Engineer: The target is the flagellar secretion chaperone FliS from Clostridia: MQNPYEKYRQQSVMTMTQGDMISLLYSELGDRLGKGLICLENKDYEGCNTAFKKAQEILTHLTATLDRKYEVADKLAALYDFFKYQIIQSNIRKEAGPVEEILPMIKELQEVFVQADKQVRIENSVG

The starting antibody Fv, numbered sequentially along each chain, is: VH: EVQLVQSGAEVKKPGASVKVSCKASGYPIIILAIHWVRQAPGQGLEWIGGINLLLDSIIYRRKFQGRVTMTADTSTSTVYMELSSLRSEDTAVYYCARILVSVSSYWGQGTLVTVSS VL: DVQVTQSPSSLSASVGDRVTITCRSSQSILDDDGDASYSWYLHKPGKAPQLLIYEVSNRASGVPDRFSGSGSGTDFTLTISSLQPEDFATYYCMQQLGYRLTFGQGTKVEIK

This is the structural model for those sequences.
């Protein structure tokens, strides 16, 4: 009988490697969007464009690294597309609203992965 | 602004089931981790279980395993908690809540479920 | 099952008093590398619980600095440095261990 821990551990190793990078990318995404909002408030539209374009690059990278075998990847791809759309709208309209809306969603998403990683570690410890 | 709006109070007989709804607004429901917590009269807060639709993860407190079912309807941004085989000790205010350790928590207004003969 | 025990179960205090509430987990997690997270909630009758402290010592947004949290291992403390009239409520600690939540029994803080 295959150990259920071993199956979950194999998935966790792949997720943890990408998860560490994903967590760093989410932090960088948040930082770039925050910088862009500061630029926007100061009417520094070139700085805003630079920051928001970097944020879009991060989202493109996150989408490209998804393992589409898993149903969660389709959900994440849809979320990343929505985030890119909101960043583009904020940049085109020079309005903070669309980016201000997605920032807490990005934080919540990051937290979901943090809690998922903790759950796997807890299950491994109980063994 | 995130809001969680729950269905109204219910009166049930022992042995029946109750299904409480929790409608979310302000966020896509798919990224919400929704927990259910109850408070019986004169008692403290008691966690029942939680659902995360992004990860398709549902965890029930062992005490409720086999009596509780949590579901969601993403088209209406609504999460449901159904508790079966009701007894008088299930009389409580039931809350849905979004609880994230590094973000503020959001709670529904509570739903009183009364189980009486 | 993990149990989380608060002390005291109730207390009486005056406005301006320093109040300390302790929370103890039945499970030793000293070598869990921080897998568990501890929060403090305020709950008044007829209102939803309100987050005060998360991850042991961080104040939630909008929470006055008279509220502080501390602790390590299995012992955690909420301190109110100068009790105000709006602080009379029931306080709960909550452990989050992965997706699972465990509330303490609660501490009712009453006006003297």
């Amino acid at each position: 009988m295959q150990n259920p821990y071993e199956k979950y551990r194999q998935q966790s190793v792949m997720t943890m490697t990408q998860g560490d990078m994903i967590s760093l990318l989410y932090s960088e995404l948040g930082d770039r969007l925050g910088k862009g909002l500061i630029c926007l408030e100061n009417k520094d539209y070139e700085g805003c464009n630079t920051a928001f374009k970097k944020a879009q690059e991060i989202l493109t990278h996150l989408t490209a690294t998804l393992d589409r075998k898993y149903e969660v990847a389709d959900k994440l791809a849809a979320l990343y597309d929505f985030f890119k759309y909101q960043i583009i709208q904020s940049n085109i309209r020079k309005e903070a609203g669309p980016v201000e809306e997605i920032l807490p969603m990005i934080k919540e998403l990051q937290e979901v992965f943090v809690q998922a990683d903790k759950q796997v570690r807890i299950e491994n410890s109980v063994g | 602004e995130v809001q969680l709006v729950q269905s109204g109070a219910e009166v049930k007989k022992p042995g029946a089931s109750v299904k409480v709804s929790c409608k979310a607004s302000g966020y896509p429901i798919i990224i919400l981790a929704i927990h259910w917590v109850r408070q019986a009269p004169g008692q403290g807060l008691e966690w029942i279980g939680g659902i995360n639709l992004l990860l398709d993860s549902i965890i029930y407190r062992r005490k409720f395993q086999g009596r509780v079912t949590m579901t969601a309807d993403t088209s209406t941004s609504t999460v449901y908690m159904e508790l079966s085989s009701l007894r008088s000790e299930d009389t409580a205010v039931y809350y849905c809540a979004r609880i994230l350790v590094s973000v503020s928590s959001y709670w529904g207004q509570g739903t009183l479920v009364t189980v009486s003969s | 099952d993990v149990q989380v025990t608060q002390s005291p179960s109730s207390l009486s205090a005056s406005v301006g008093d320093r109040v300390t509430i302790t929370c103890r987990s039945s499970q030793s997690i000293l070598d869990d590398d921080g897998d568990a997270s501890y929060s403090w909630y305020l709950h008044k009758p007829g209102k939803a619980p309100q987050l005060l402290i998360y991850e042991v010592s961080n104040r939630a947004s909008g929470v006055p600095d008279r509220f502080s949290g501390s602790g390590s291992g299995t012992d955690f403390t909420l301190t109110i440095s100068s009790l105000q009239p709006e602080d009379f409520a029931t306080y709960y600690c909550m452990q989050q261990l992965g997706y699972r939540l465990t509330f303490g029994q609660g501490t009712k803080v009453e006006i003297k």

Analyst: Every structure and binding verdict here comes from computation rather than experiment.

Engineer: With H: and L: marking the binder's heavy and light chains, and target residues unprefixed, the first round is H: leucine 100 to arginine. Is predicted binding tighter, looser or the same?

Analyst: About the same, so the start remains the best design so far. In CDR-H3, H:Leu100 rests against Glu108 and Glu111, while the arginine forms a salt bridge with Glu111. The new charge pair may only make up for the lost packing.

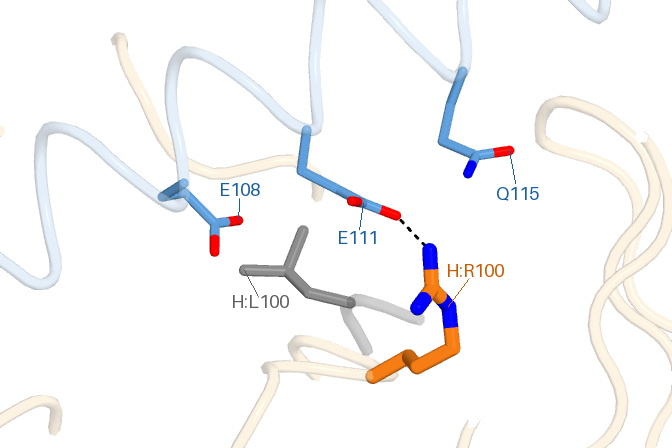
H: leucine 100 to arginine beside Glu108, Glu111 and Gln115, with the old side chain gray, the new one orange and target residues blue. Dashes in these pictures mark polar contacts in a single prediction; the text follows the consensus of the predictions, so the two can differ.

Engineer: Gain, loss or no change from H: leucine 32 to serine, H: asparagine 52 to valine and L: arginine 100 to isoleucine?

Analyst: A predicted gain, and all three carry forward. H:Leu32 in CDR-H1 only grazes Glu108, whereas serine's small hydroxyl hydrogen bonds to it. The other two positions just brush Val112 and Gln119 respectively, before and after. L:Tyr99 also gains a hydrogen bond to the Val112 backbone. The serine is a plausible contributor, but no mutation is isolated.

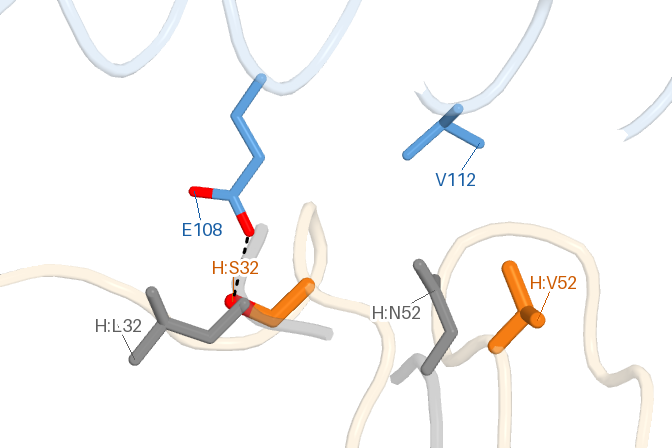
H: leucine 32 to serine and H: asparagine 52 to valine, with Glu108 and Val112.

Engineer: Could H: serine 32 to lysine with H: leucine 54 to glutamate give the binder a tighter hold?

Analyst: No, a far looser hold is predicted, and the variant cannot be placed reliably. Lysine removes the hydroxyl that bonds to Glu108, and glutamate puts a charge where H:Leu54 of CDR-H2 nestles against Val72, Lys75, Leu76 and Phe113, a mostly hydrophobic patch. Either could be responsible.

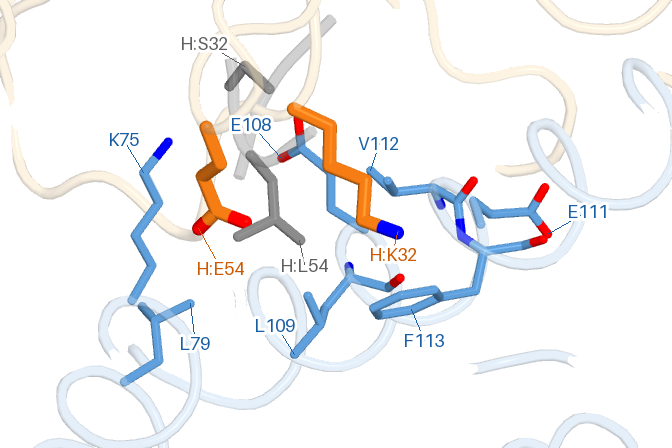
H: leucine 54 to glutamate and H: serine 32 to lysine, laid onto the earlier pose near Lys75, Glu108 and Phe113.

Engineer: Consider H: serine 57 to lysine with H: leucine 100 to arginine. Does the pair raise, lower or preserve binding?

Analyst: It raises predicted binding, giving a new best design so far. H:Ser57 has no lasting contact, but the longer, positive lysine reaches Glu123 for a salt bridge. H:Arg100 now bridges to Glu108, and the H:Ser102 backbone bonds to Glu111. The arginine's earlier neutral result hints that the lysine matters, though the background differs.

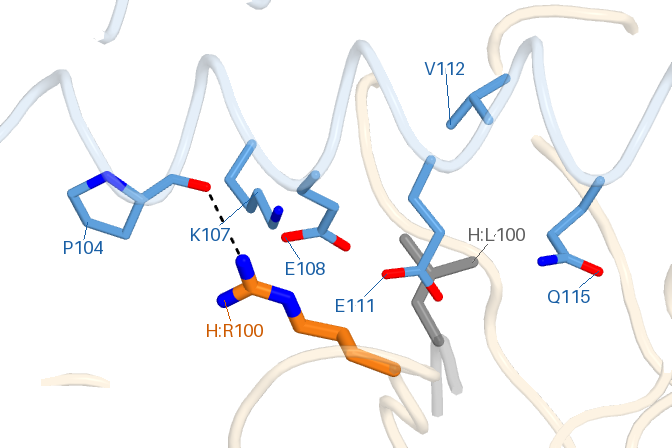
H: leucine 100 to arginine, with Lys107, Glu108 and Glu111.

Engineer: What is the verdict on H: alanine 33 to arginine, H: leucine 54 to tryptophan and H: arginine 100 to asparagine: tighter, looser or the same?

Analyst: Far looser in the prediction, with no dependable bound arrangement. H:Ala33 sits at the edge of Glu108 and H:Leu54 in the hydrophobic patch, so bigger residues may crowd either site. Asparagine also cannot keep the salt bridge to Glu108. These effects cannot be separated.

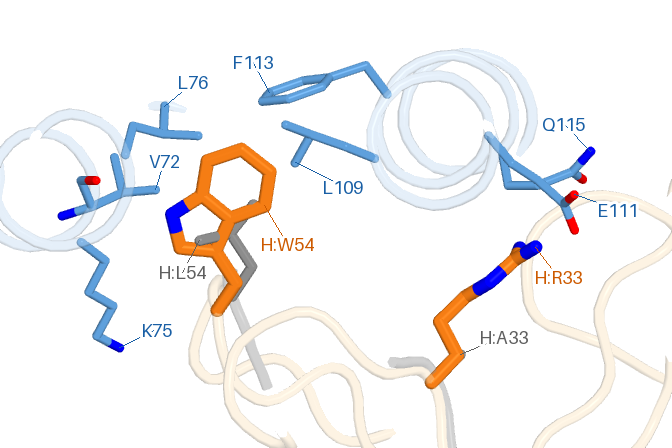
H: leucine 54 to tryptophan and H: alanine 33 to arginine, laid onto the earlier pose near Val72, Leu76, Glu111 and Phe113.

Engineer: Gain, loss or no change from H: arginine 100 to histidine?

Analyst: Essentially no predicted change, so arginine stays. Histidine gives up the Glu108 salt bridge but lies against both Glu108 and Glu111. Together with the first round, this suggests that packing can stand in for charge here.

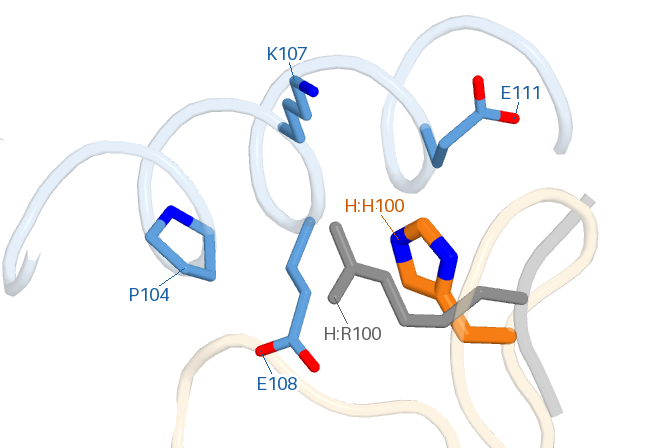
H: arginine 100 to histidine, with Pro104, Lys107, Glu108 and Glu111.

Engineer: Could H: serine 32 to threonine with H: leucine 55 to alanine tighten the hold?

Analyst: No, the modelled hold is looser. Threonine keeps the hydrogen bond to Glu108, but where H:Leu55 presses on Val112, alanine hardly reaches Val112 or Ala116. Among other shifts, H:Leu54 trades Val72 for Val112. Lost hydrophobic contact is a likely cause, though the threonine may share the blame.

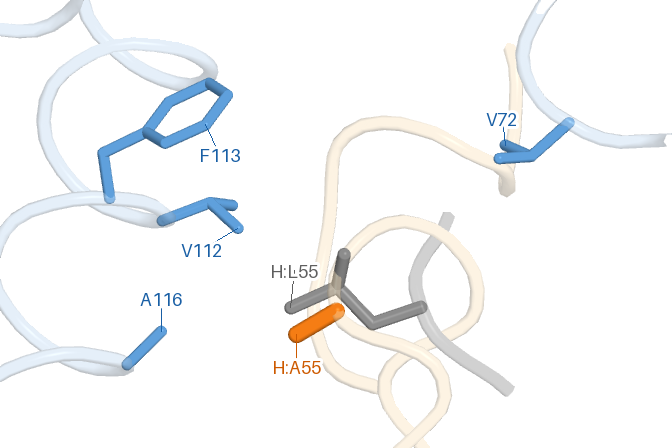
H: leucine 55 to alanine, with Val72, Val112, Phe113 and Ala116.

Engineer: Consider H: valine 103 to glutamate. Does it raise, lower or preserve binding?

Analyst: It raises computed binding and carries forward. This CDR-H3 valine has no stable contact, and glutamate only skims Lys107. Nearby, H:Arg100 moves its salt bridge from Glu108 to Glu111 and lies against both, while H:Ser102 loses its backbone bond. A negative charge near Lys107 may help, but the contacts do not clearly explain the gain.

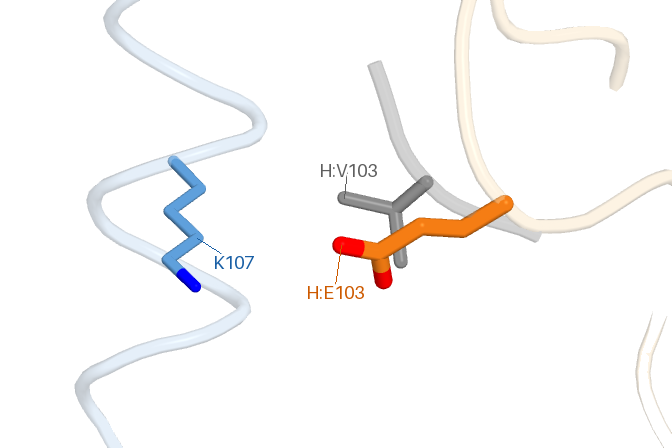
H: valine 103 to glutamate beside Lys107.

Engineer: Tighter, looser or the same with H: valine 101 to isoleucine and H: serine 102 to threonine?

Analyst: About the same by prediction, so neither is kept. Isoleucine repeats valine's backbone bond to Glu111 and its contact with Glu111 and Gln115. Threonine turns a faint touch on Glu111 into a hydrogen bond, perhaps offset by H:Tyr27 letting go of Met105 and Glu108.

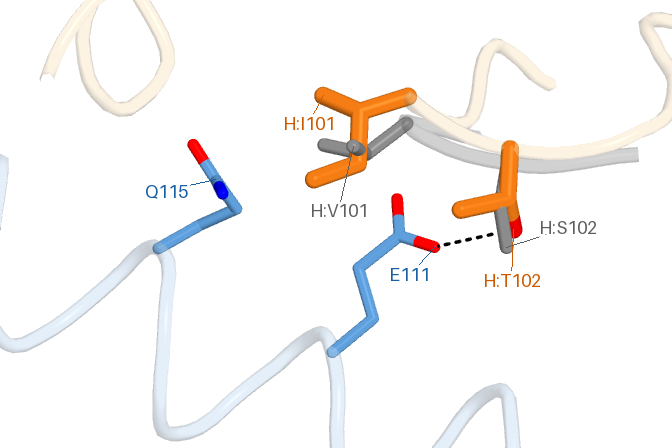
H: valine 101 to isoleucine and H: serine 102 to threonine, with Glu111 and Gln115.

Engineer: Gain, loss or no change from H: tyrosine 27 to leucine, H: leucine 55 to arginine and H: serine 102 to glycine?

Analyst: A large predicted loss. H:Leu27 meets Pro104 and Met105 but lacks tyrosine's hydrogen bond to Glu108. H:Arg55 reaches beyond Val112 to Phe113 and Ala116, bringing charge to a nonpolar surface. Glycine may loosen CDR-H3, where H:Val101 loses Glu111. Any of these could contribute.

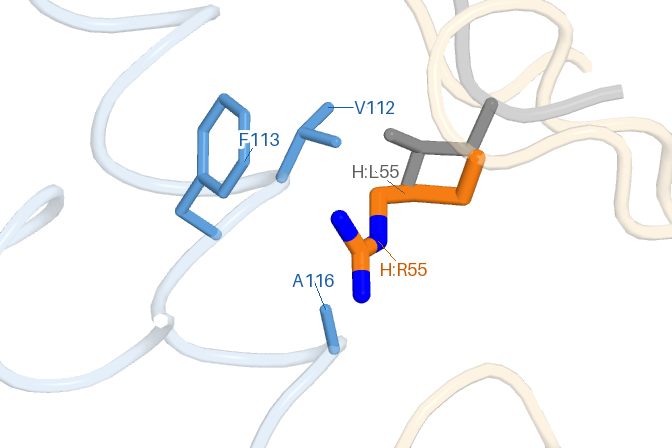
H: leucine 55 to arginine, with Val112, Phe113 and Ala116.

Engineer: Could H: isoleucine 59 to leucine with L: tyrosine 99 to histidine give a tighter hold?

Analyst: No, the expected hold is much looser. The heavy-chain position only brushes Gln119 either way. In CDR-L3, histidine keeps tyrosine's bond to the Val112 backbone and its contact with Gln115 and Ala116, but the backbone bond to Gln119 disappears. H:Tyr27 also loses Glu108. The tyrosine replacement seems the likelier cause, though it is not isolated.

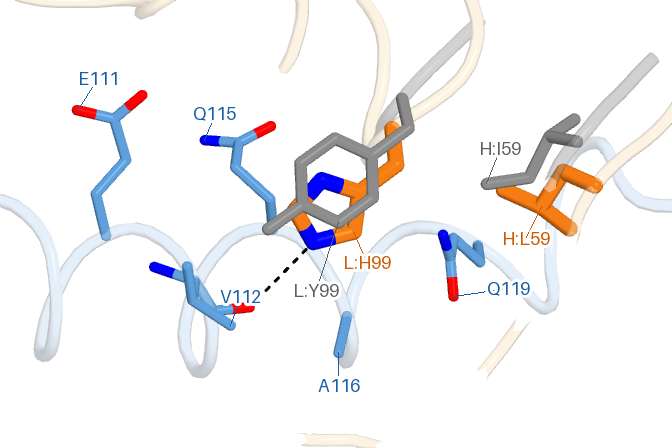
L: tyrosine 99 to histidine and H: isoleucine 59 to leucine, with Val112, Gln115, Ala116 and Gln119.

Engineer: Consider H: leucine 55 to tyrosine with H: arginine 100 to tryptophan. Is binding raised, lowered or preserved?

Analyst: Sharply lowered, by prediction. The tyrosine spreads from Val112 to Val72, Phe113 and Ala116, and the tryptophan adds Val112 but forfeits the Glu111 salt bridge. Hydrogen bonds from H:Tyr27 to Glu108 and H:Val101 to Glu111 vanish too, although H:Glu103 gains a bridge to Lys107. The big rings may add contact at the cost of displacing their neighbours.

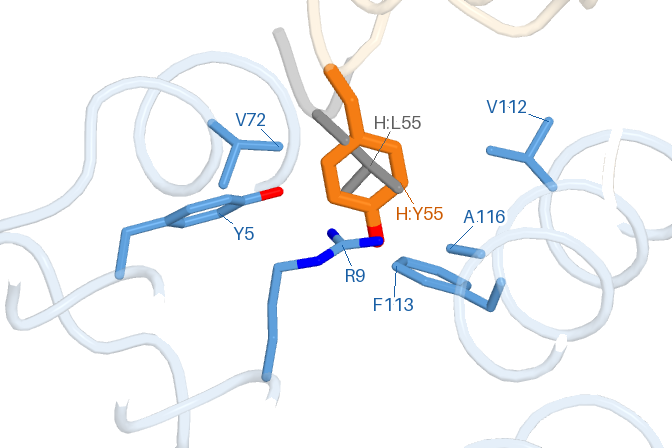
H: leucine 55 to tyrosine, with Val72, Val112, Phe113 and Ala116.

Engineer: Give a verdict on L: leucine 30 to glycine, L: aspartate 35 to glutamate and L: glycine 98 to leucine: tighter, looser or the same?

Analyst: Much looser as modelled, and the variant's placement is uncertain. Beforehand, L:Leu30 leans on Ile122, L:Asp35 engages Lys118 and bridges to Arg121, and L:Gly98 lies close to that helix. The mutations may remove packing, misalign the bridge or crowd the helix.

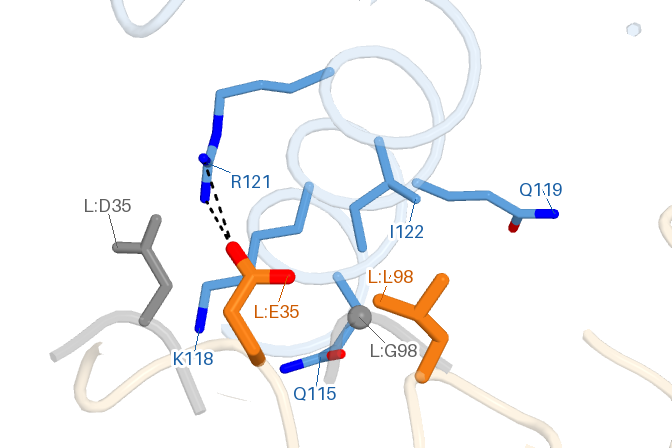
L: glycine 98 to leucine and L: aspartate 35 to glutamate, laid onto the earlier pose near Lys118, Arg121 and Ile122.

Engineer: Gain, loss or no change from H: lysine 57 to leucine?

Analyst: No real change is predicted, and lysine stays. Leucine exchanges the Glu123 salt bridge for contact with Tyr5, so that bridge appears replaceable by hydrophobic packing.

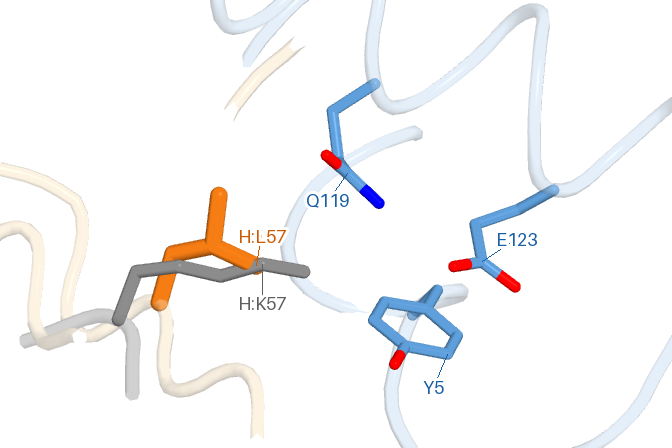
H: lysine 57 to leucine, with Tyr5, Gln119 and Glu123.

Engineer: Could H: isoleucine 31 to asparagine tighten the hold?

Analyst: No, the computed hold is looser. H:Ile31 fits against Met105, Glu108 and Leu109. Asparagine keeps Leu109 and hydrogen bonds to the Met105 backbone, but loses the other packing, and H:Leu54 slips off Phe113. The new bond apparently cannot repay the lost nonpolar contact.

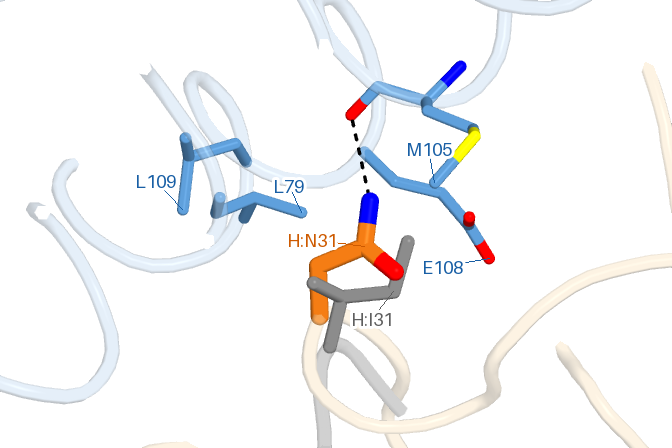
H: isoleucine 31 to asparagine, with Leu79, Met105, Glu108 and Leu109.

Engineer: Consider H: isoleucine 31 to tryptophan with H: serine 32 to histidine. Do they raise, lower or preserve binding?

Analyst: They lower predicted binding greatly, leaving no trustworthy placement. Adjacent rings may be too bulky where isoleucine fits against the helix and serine bonds to Glu108, but that is an inference from the old contacts.

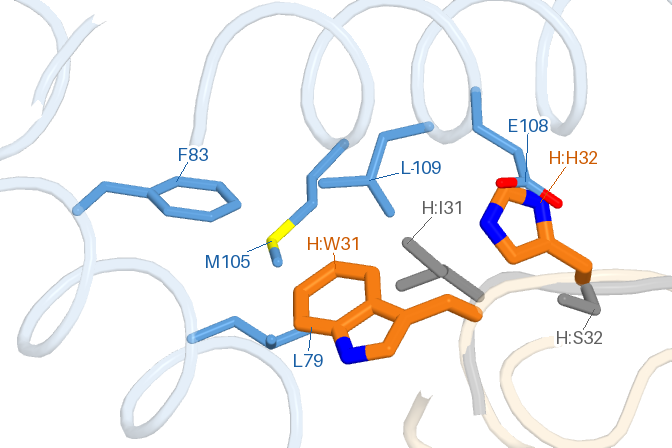
H: isoleucine 31 to tryptophan and H: serine 32 to histidine, laid onto the earlier pose near Met105, Glu108 and Leu109.

Engineer: And the verdict on L: tyrosine 99 to valine: tighter, looser or the same?

Analyst: Far looser, the prediction says. Valine touches Gln119 and keeps the backbone bond to it, but loses the hydrogen bond to the Val112 backbone and the contact with Gln115 and Ala116. H:Tyr27 loses packing too, and H:Leu55 shifts from Val112 to Phe113. Tyrosine's long, hydroxyl-tipped ring probably helps seat both chains.

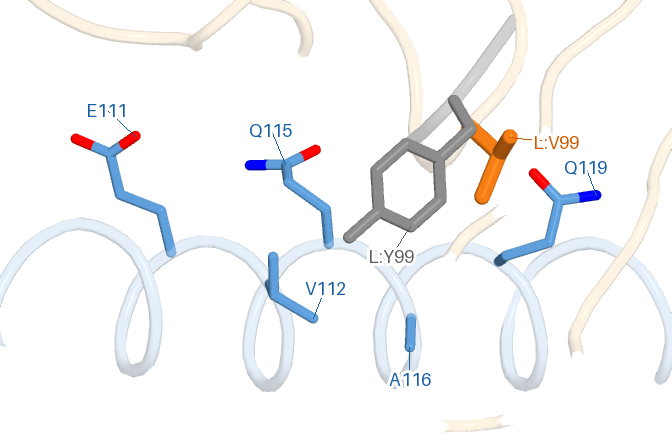
L: tyrosine 99 to valine, with Val112, Gln115, Ala116 and Gln119.

Engineer: Which design is best overall?

Analyst: The one from the eighth round: VH: EVQLVQSGAEVKKPGASVKVSCKASGYPIIISAIHWVRQAPGQGLEWIGGIVLLLDKIIYRRKFQGRVTMTADTSTSTVYMELSSLRSEDTAVYYCARIRVSESSYWGQGTLVTVSS VL: DVQVTQSPSSLSASVGDRVTITCRSSQSILDDDGDASYSWYLHKPGKAPQLLIYEVSNRASGVPDRFSGSGSGTDFTLTISSLQPEDFATYYCMQQLGYILTFGQGTKVEIK

It carries H: leucine 32 to serine, H: asparagine 52 to valine, H: serine 57 to lysine, H: leucine 100 to arginine, H: valine 103 to glutamate and L: arginine 100 to isoleucine. Its predicted binding is far better than the start's, with moderate confidence in the interface.

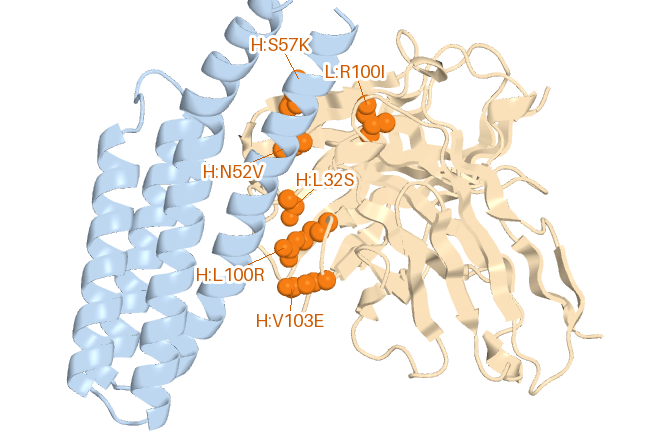
The whole final complex, with the target pale blue, the binder pale orange and side chains that differ from the start as orange spheres.

Engineer: What does this target want from a binder?

Analyst: The predictions favor close packing along the helix from Met105 to Glu123, with polar partners for its charges. Single mutations give the clearest support to tyrosine at L:99, hydrophobic isoleucine at H:31 and glutamate at H:103, near Lys107.

Combined mutations suggest a small hydroxyl at H:32 for Glu108, and leucines at H:54 and H:55 for the patch around Val72, Leu76, Val112 and Phe113. The best model also meets Glu108 with H:Tyr27 and H:Arg98, Glu111 with H:Val101, Arg121 with L:Asp35, and Ile122 with L:Leu30 and L:Leu97. There is more freedom at H:100, where arginine, leucine and histidine fare similarly, and at H:57, which accepts lysine or leucine.

The predictions argue against shrinking L:Tyr99 or making H:Ile31 polar. Less certainly, they disfavor bulk at H:31 to H:33, charges or large rings at H:54 and H:55, and trimming H:Leu55.